Student: The starting design is a 75-residue minibinder against a putative quinol monooxygenase from Alphaproteobacteria. How does it sit?

Target: MNANGENAGECEICLVARLVPKTGQAAALADAVLSIVDDVLQEDGCIAYIPHVAKGGTGGTGATGEVIMYEVWANQATLDAHAAGPNLGRLVIRFDELLAEPLQLEVLQRIG

Starting binder: MTREEIRPALKFIYVGLQPRNEASIEFALHILEYVIERVDEELRYELEIVKKKIERGEYDEALEILEELIEELRR

Backbone model:
């Protein structure tokens, strides 16, 4: 326990990942993401793993078919294991096929 | 780690470096350190070079090395 009453690596990690599909690959991208969700939810430390599609147009600012992942992990160690793990690896090996641009990550600070 | 596990992890490190923002780079370094602890000495040596380049802000050079390693692991 550190001076603030927290162990290093024990704080929840909240993040958003944005995946932009190549033209014509939006359905394939969504399917690929969905194919790992149940397995990822069983990983140690996974608190939330929730895929969304961007609606685009008047309802949103991104292009239709972009996948937005909202994730919460129990600590850095479990996030690291997930990031290097076989479930996500099944998706990552398809990035060249599916994504028009590099995956974007935003680490979040909860305010509420 | 097996080749089937290492290659996707390296691709993810590569992806994490591309935006060049502090959060993505820190995320990539976490994955890189995880992998370094779990690979043979020959690959570890190369990945330690990648880590030093990232720490010095030499992202283009780090990406070039990663690209070569990912290609070597392809089957």

Tutor: On the binder's first helix, Phe12 and Val15 meet a hydrophobic patch around target Phe95 and Leu103, and Lys11 forms a salt bridge with target Asp96. On its second, Phe27, His30, Ile31 and Tyr34 line the target helix from Gln76 to Ala84. All structures and binding changes here are computed, and none is confirmed by measurement.

Student: Binder Val15 rests on target Phe95 and Leu103, while binder Ser24 grazes target Leu105. What do Val15 to Tyr and Ser24 to Asn do to binding?

Tutor: They strengthen predicted binding, and both are kept. The tyrosine lies against target Val92 and Phe95 and hydrogen-bonds to Asp96; the asparagine only brushes target Leu103 and Leu105. A ring with a polar tip plausibly suits the patch's edge, though neither mutation is tried alone.

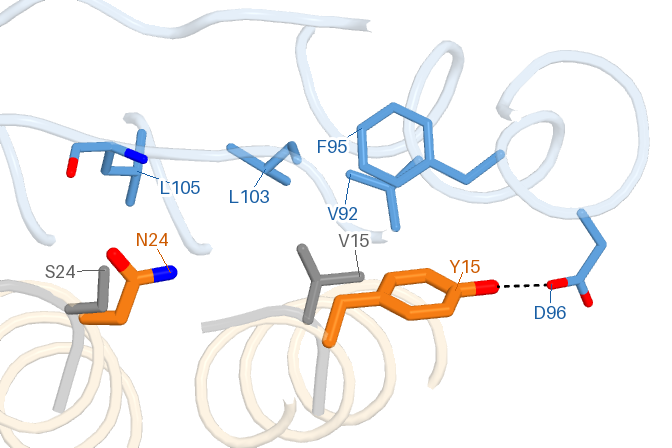
Val15 to Tyr and Ser24 to Asn, with old side chains gray, new ones orange, and target residues including Phe95, Asp96 and Leu105 blue. Throughout, dashed lines are the polar contacts of just the one model drawn; the discussion ignores those that don't recur across predictions.

Student: Binder Phe12 contacts target Ala83, Leu88, Val92, Phe95 and Leu103. Would you expect Phe12 to Asn to destabilise the complex?

Tutor: No, the complex is predicted to be stabilised, so Asn12 stays. It touches target Val92 and hydrogen-bonds to the Ala83 backbone. Binder Asn21 also gains a bond to target Gln104. These bonds may outweigh losing the ring and binder Lys11's salt bridge.

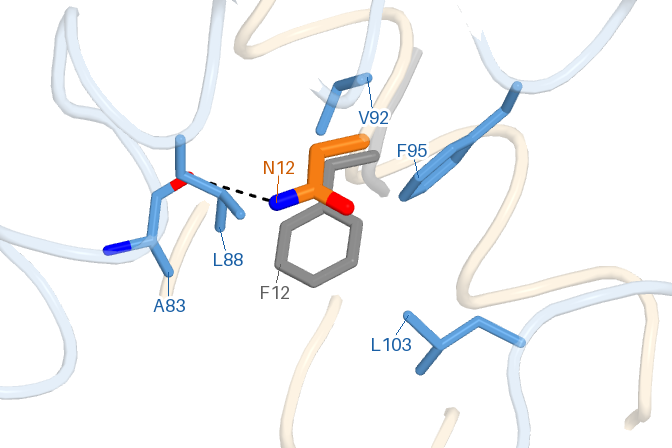
Phe12 to Asn near target Ala83, Leu88 and Val92.

Student: Binder Gly16 has no lasting contact, and Gln18 leans on target Pro102. Do Gly16 to Phe and Gln18 to Leu hurt or help?

Tutor: They help predicted binding greatly, and both carry forward. The leucine keeps the proline contact, while the phenylalanine reaches target Leu88, Leu103 and Leu105. It probably covers hydrophobic surface that binder Phe12 vacated, but the pair shares the credit.

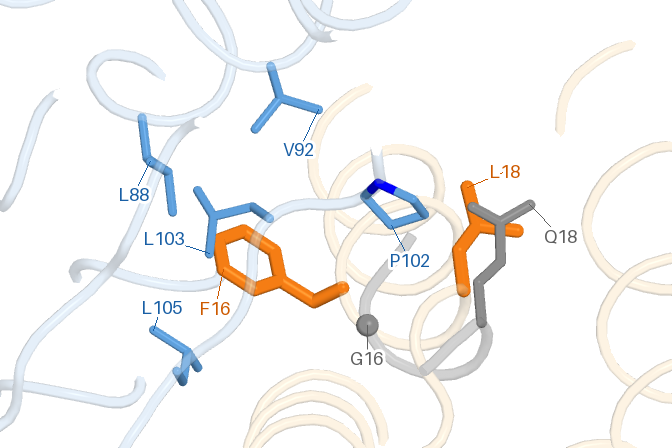
Gly16 to Phe and Gln18 to Leu near target Leu88, Pro102, Leu103 and Leu105.

Student: Binder Pro8 now has no stable partner, and Lys11 skims target Val92 and Ile93. After Pro8 to Ile and Lys11 to Ile, does binding go down?

Tutor: No, it is predicted to stay about level, and the mutant is set aside. The isoleucines meet target Pro86 and Ile93 respectively, apparently adding little at this rim.

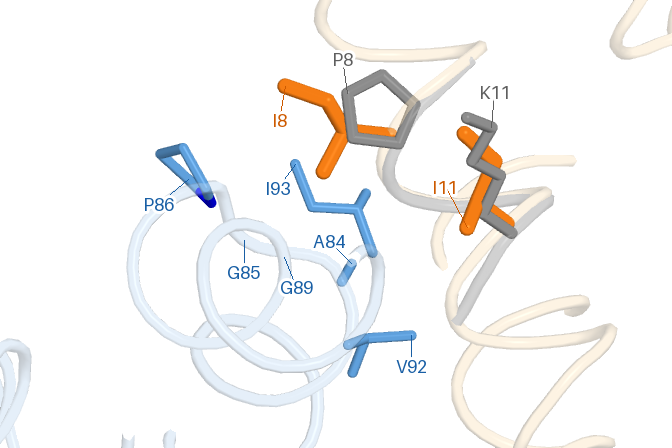
Pro8 to Ile and Lys11 to Ile near target Pro86 and Ile93.

Student: Binder Tyr15 engages target Val92, Phe95 and Asp96, and binder Ala23 touches target Leu105. If Tyr15 to His and Ala23 to Met were the only differences from the best design so far, would binding remain the same?

Tutor: No, predicted binding would fall steeply. Histidine meets target Val92 and Ile93 but loses Phe95 and the Asp96 bond, perhaps for lack of reach. Methionine still touches target Leu105 but may crowd binder Asn24, which loses its hold there.

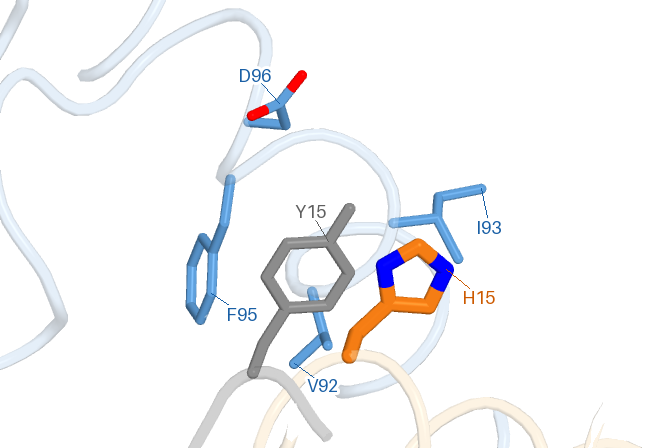
Tyr15 to His near target Val92, Ile93, Phe95 and Asp96.

Student: Tyr45, on the binder's third helix, makes no regular target contact. What does Tyr45 to Arg do?

Tutor: Nothing notable; modelled binding holds steady, and tyrosine stays. Arginine finds no partner either, as expected away from the interface.

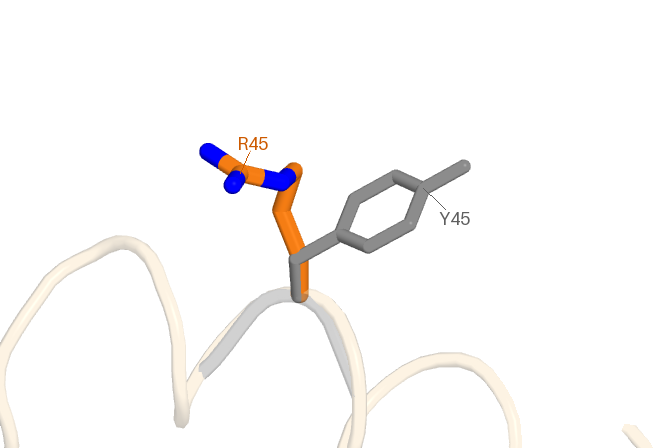
Tyr45 to Arg, with no target residue near enough to draw.

Student: Binder Phe16 sits among target Leu88, Leu103 and Leu105, the last also touched by binder Ala23. Would Phe16 to Tyr and Ala23 to Pro destabilise the complex?

Tutor: Yes, severely, in the prediction. The binder shifts, the new tyrosine meets target Val92 instead, the proline loses contact, and binder Tyr15 loses its hydrogen bond. A hydroxyl may be unwelcome among leucines, proline may distort the second helix, or both.

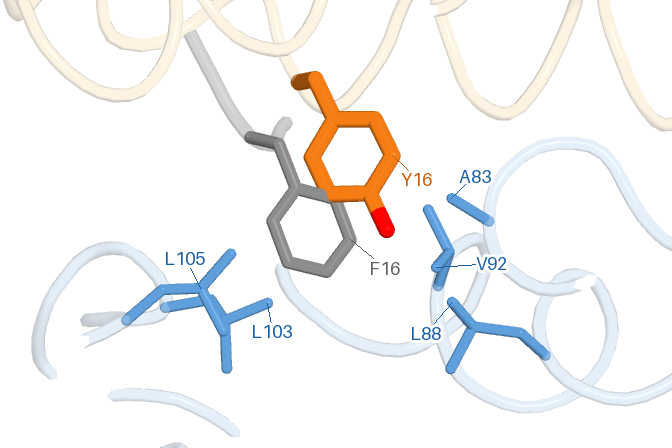
Phe16 to Tyr near target Leu88, Val92, Leu103 and Leu105.

Student: Binder Asn12 bonds to the target backbone at Ala83, and binder Asn24 now does so at Leu103 and Leu105. Do Asn12 to Thr and Asn24 to His hurt or help?

Tutor: They hurt predicted binding badly. Threonine loses its bond, and histidine keeps the one to target Leu105 but not Leu103. Asparagine's amide, both donor and acceptor, probably matches these backbone groups better.

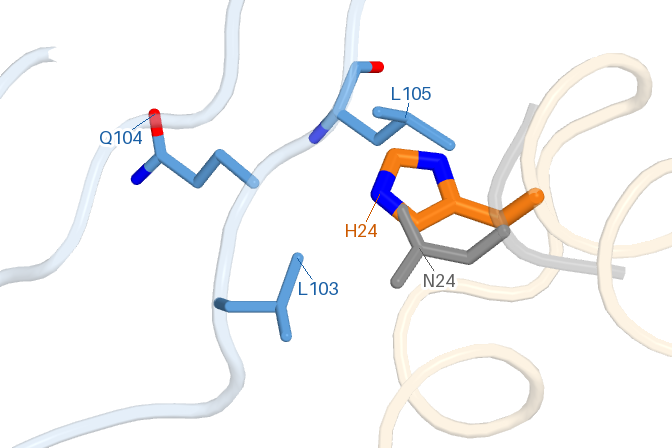
Asn24 to His near target Leu103, Gln104 and Leu105.

Student: Pro19, in the binder's loop, rests against target Pro102. After Pro19 to Gly, does binding drop?

Tutor: Yes, computed binding drops. Glycine hardly reaches target Pro102, and binder Tyr15 loses its bond to target Asp96. Proline's rigid ring may help position the preceding helix.

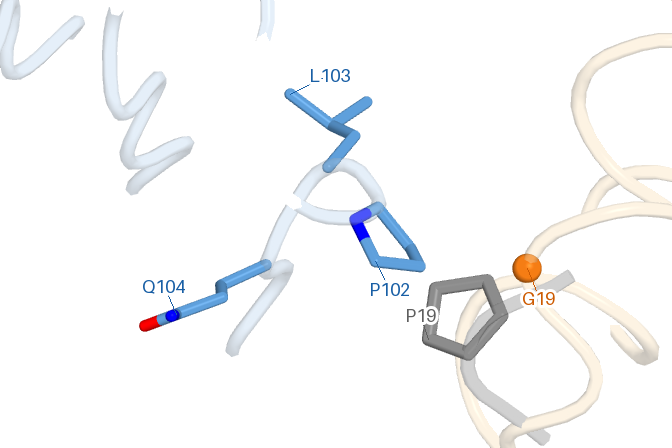
Pro19 to Gly near target Pro102, Leu103 and Gln104.

Student: Binder Lys11 grazes target Val92 and Ile93, while binder Leu18 and Ala23 meet target Pro102 and Leu105 respectively. With Lys11 to Arg, Leu18 to Ile and Ala23 to Val, would binding remain the same?

Tutor: No, it is predicted to decrease. Arginine settles against target Ile93 and the others keep their partners, but binder Asn24 loses its bond to target Leu105. The branched valine next door may be responsible, though this mutant cannot isolate it.

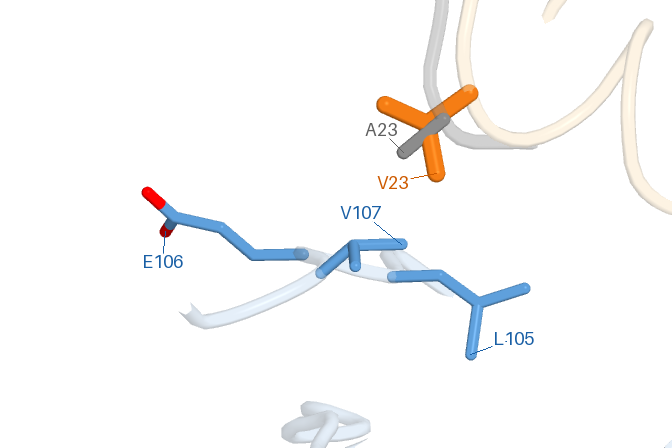
Ala23 to Val near target Leu105, Glu106 and Val107.

Student: Binder Phe16 covers the target's leucines, Leu18 meets target Pro102, and binder Ile31 touches target Ala83 and Ala84. What do Phe16 to Leu, Leu18 to Phe and Ile31 to Trp do?

Tutor: They weaken predicted binding greatly. Tryptophan makes broad contact and bonds to target Asp80, but the binder shifts. Its Leu16 misses target Leu88, its Phe18 scarcely reaches target Pro102, and its Asn24 loses the bond to target Leu105. The added bulk may lever the binder out of position.

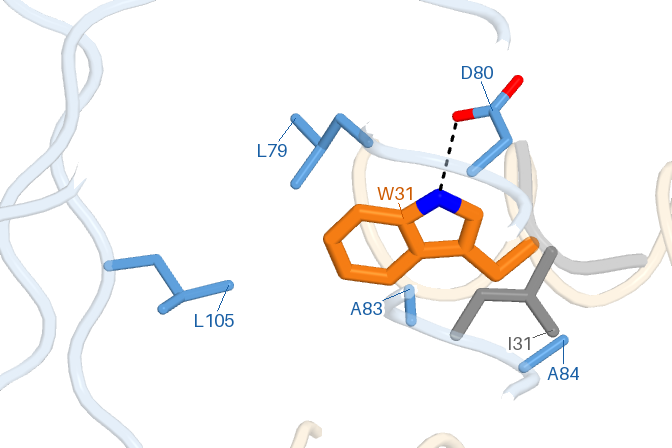
Ile31 to Trp near target Leu79, Asp80 and Ala83.

Student: Binder Phe27 contacts target Leu79, Ala83 and Leu105, with binder Lys11 still skimming target Val92 and Ile93, and binder Ile31 on target Ala83 and Ala84. Would Lys11 to Ile, Phe27 to Met and Ile31 to Ala destabilise the complex?

Tutor: No, it is predicted to be stabilised, and all three are kept. Isoleucine remains marginal, methionine keeps the ring's partners, and alanine touches only target Ala83. Binder Phe16 gains target Ala83, while binder Asn12 gains target Leu88 and a Gly85 backbone bond. That bond also appears in poorer mutants, so it cannot explain much alone. Slimmer side chains may let the binder seat better.

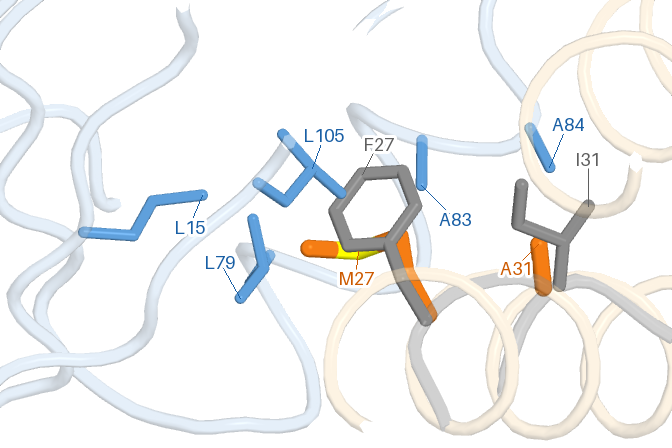
Phe27 to Met and Ile31 to Ala near target Leu79, Ala83, Ala84 and Leu105.

Student: So binder Asn12 touches target Leu88 and bonds to the Ala83 and Gly85 backbone. Does Asn12 to Glu hurt or help?

Tutor: It hurts predicted binding severely. Glutamate touches more of the target and bonds to its Gly89 backbone, but forfeits the earlier bonds. Its carboxylate cannot donate hydrogen bonds, and burying that charge is probably costly.

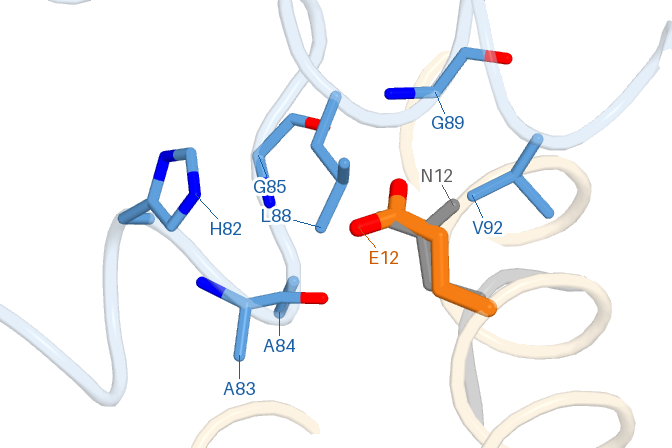
Asn12 to Glu near target Ala83, Gly85 and Gly89.

Student: From those same Asn12 bonds, with binder Phe16 against target Ala83 and the leucines, does binding go down after Asn12 to Gln and Phe16 to Gly?

Tutor: Yes, far down, by the prediction. Glutamine keeps the backbone bonds and adds one to target Gly89, while glycine makes no lasting contact. Uncovering the leucines is the likelier cause, though glutamine's length may contribute.

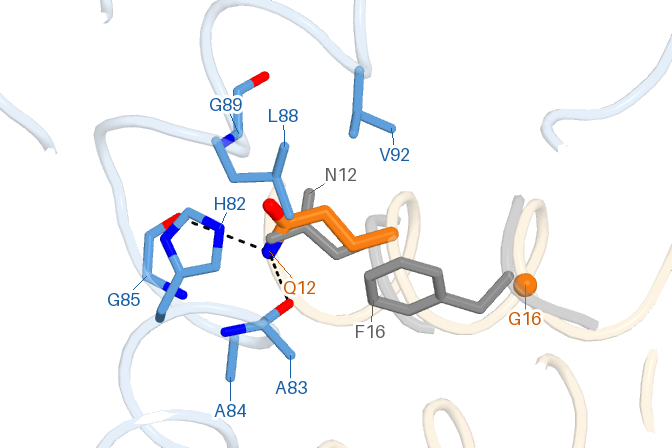
Asn12 to Gln and Phe16 to Gly near target Ala83, Gly85, Leu88 and Gly89.

Student: Binder Leu18 and Pro19 both lean on target Pro102. With Leu18 to Met and Pro19 to Ile, would binding remain the same?

Tutor: Yes, it is predicted to be about the same, so neither is adopted. Both keep that contact, and isoleucine adds target Gln104, although binder Asn21 loses its bond there. Other nonpolar side chains can apparently serve here, even in proline's place.

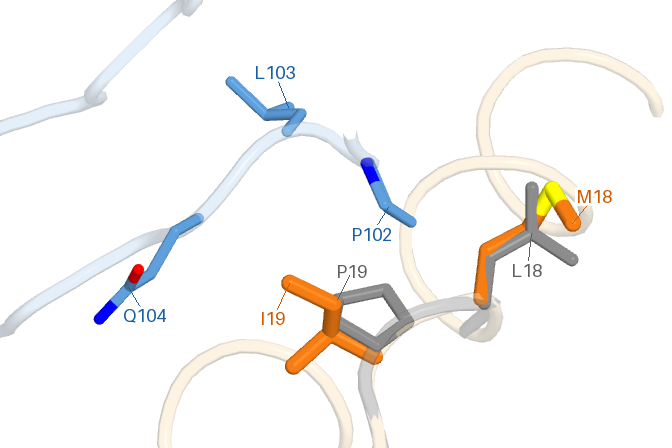
Leu18 to Met and Pro19 to Ile near target Pro102 and Gln104.

Student: Binder Pro19 touches target Pro102, and binder Asn24 bonds to the target backbone at Leu103 and Leu105. What do Pro19 to Arg and Asn24 to Val do?

Tutor: They weaken predicted binding. Arginine forms a salt bridge with target Asp96, but the binder shifts and its Tyr15 loses that partner. Valine touches target Leu103, yet its side chain cannot hydrogen-bond. The bridge seemingly fails to repay these losses.

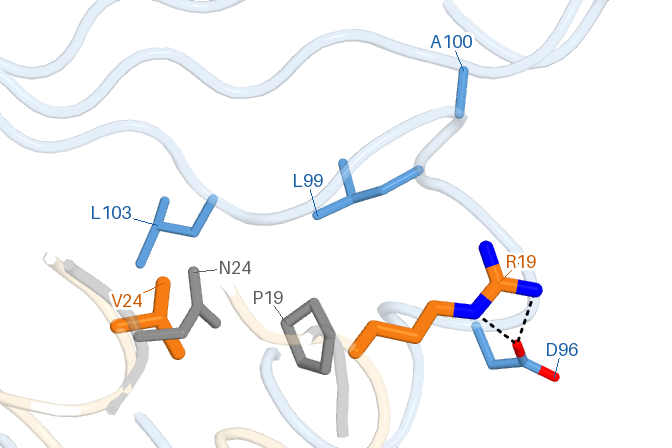
Pro19 to Arg and Asn24 to Val near target Asp96 and Leu103, with the old binder laid onto the new pose.

Student: Which design is best overall?

Tutor: The one combining Lys11 to Ile, Phe12 to Asn, Val15 to Tyr, Gly16 to Phe, Gln18 to Leu, Ser24 to Asn, Phe27 to Met and Ile31 to Ala. It is predicted to be far better than the start, with a confidently modelled interface.

Final binder: MTREEIRPALINIYYFLLPRNEANIEMALHALEYVIERVDEELRYELEIVKKKIERGEYDEALEILEELIEELRR

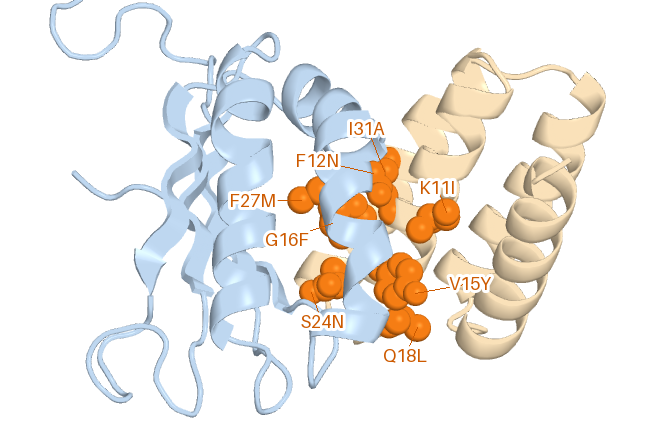
The final complex, with the target pale blue, the binder pale orange and side chains that differ from the start as orange spheres.

Student: What does this target want from a binder?

Tutor: The predictions favor a hydrophobic centre flanked by neutral hydrogen-bonding groups. Binder Phe16 covers target Leu88, Leu103 and Leu105, the binder's Asn12 and Asn24 hold exposed target backbone, and its Tyr15 reaches target Asp96. They also favor nonpolar side chains at binder positions 18 and 19, methionine at 27 and alanines at 23 and 31, though most of this evidence comes from combined mutations.

They disfavor negative charge at 12, glycine at 19, and mutants that replace Phe16 or enlarge 23 or 31. Extra contacts tend not to pay when they come at the cost of the central packing or the hydrogen bonds around it.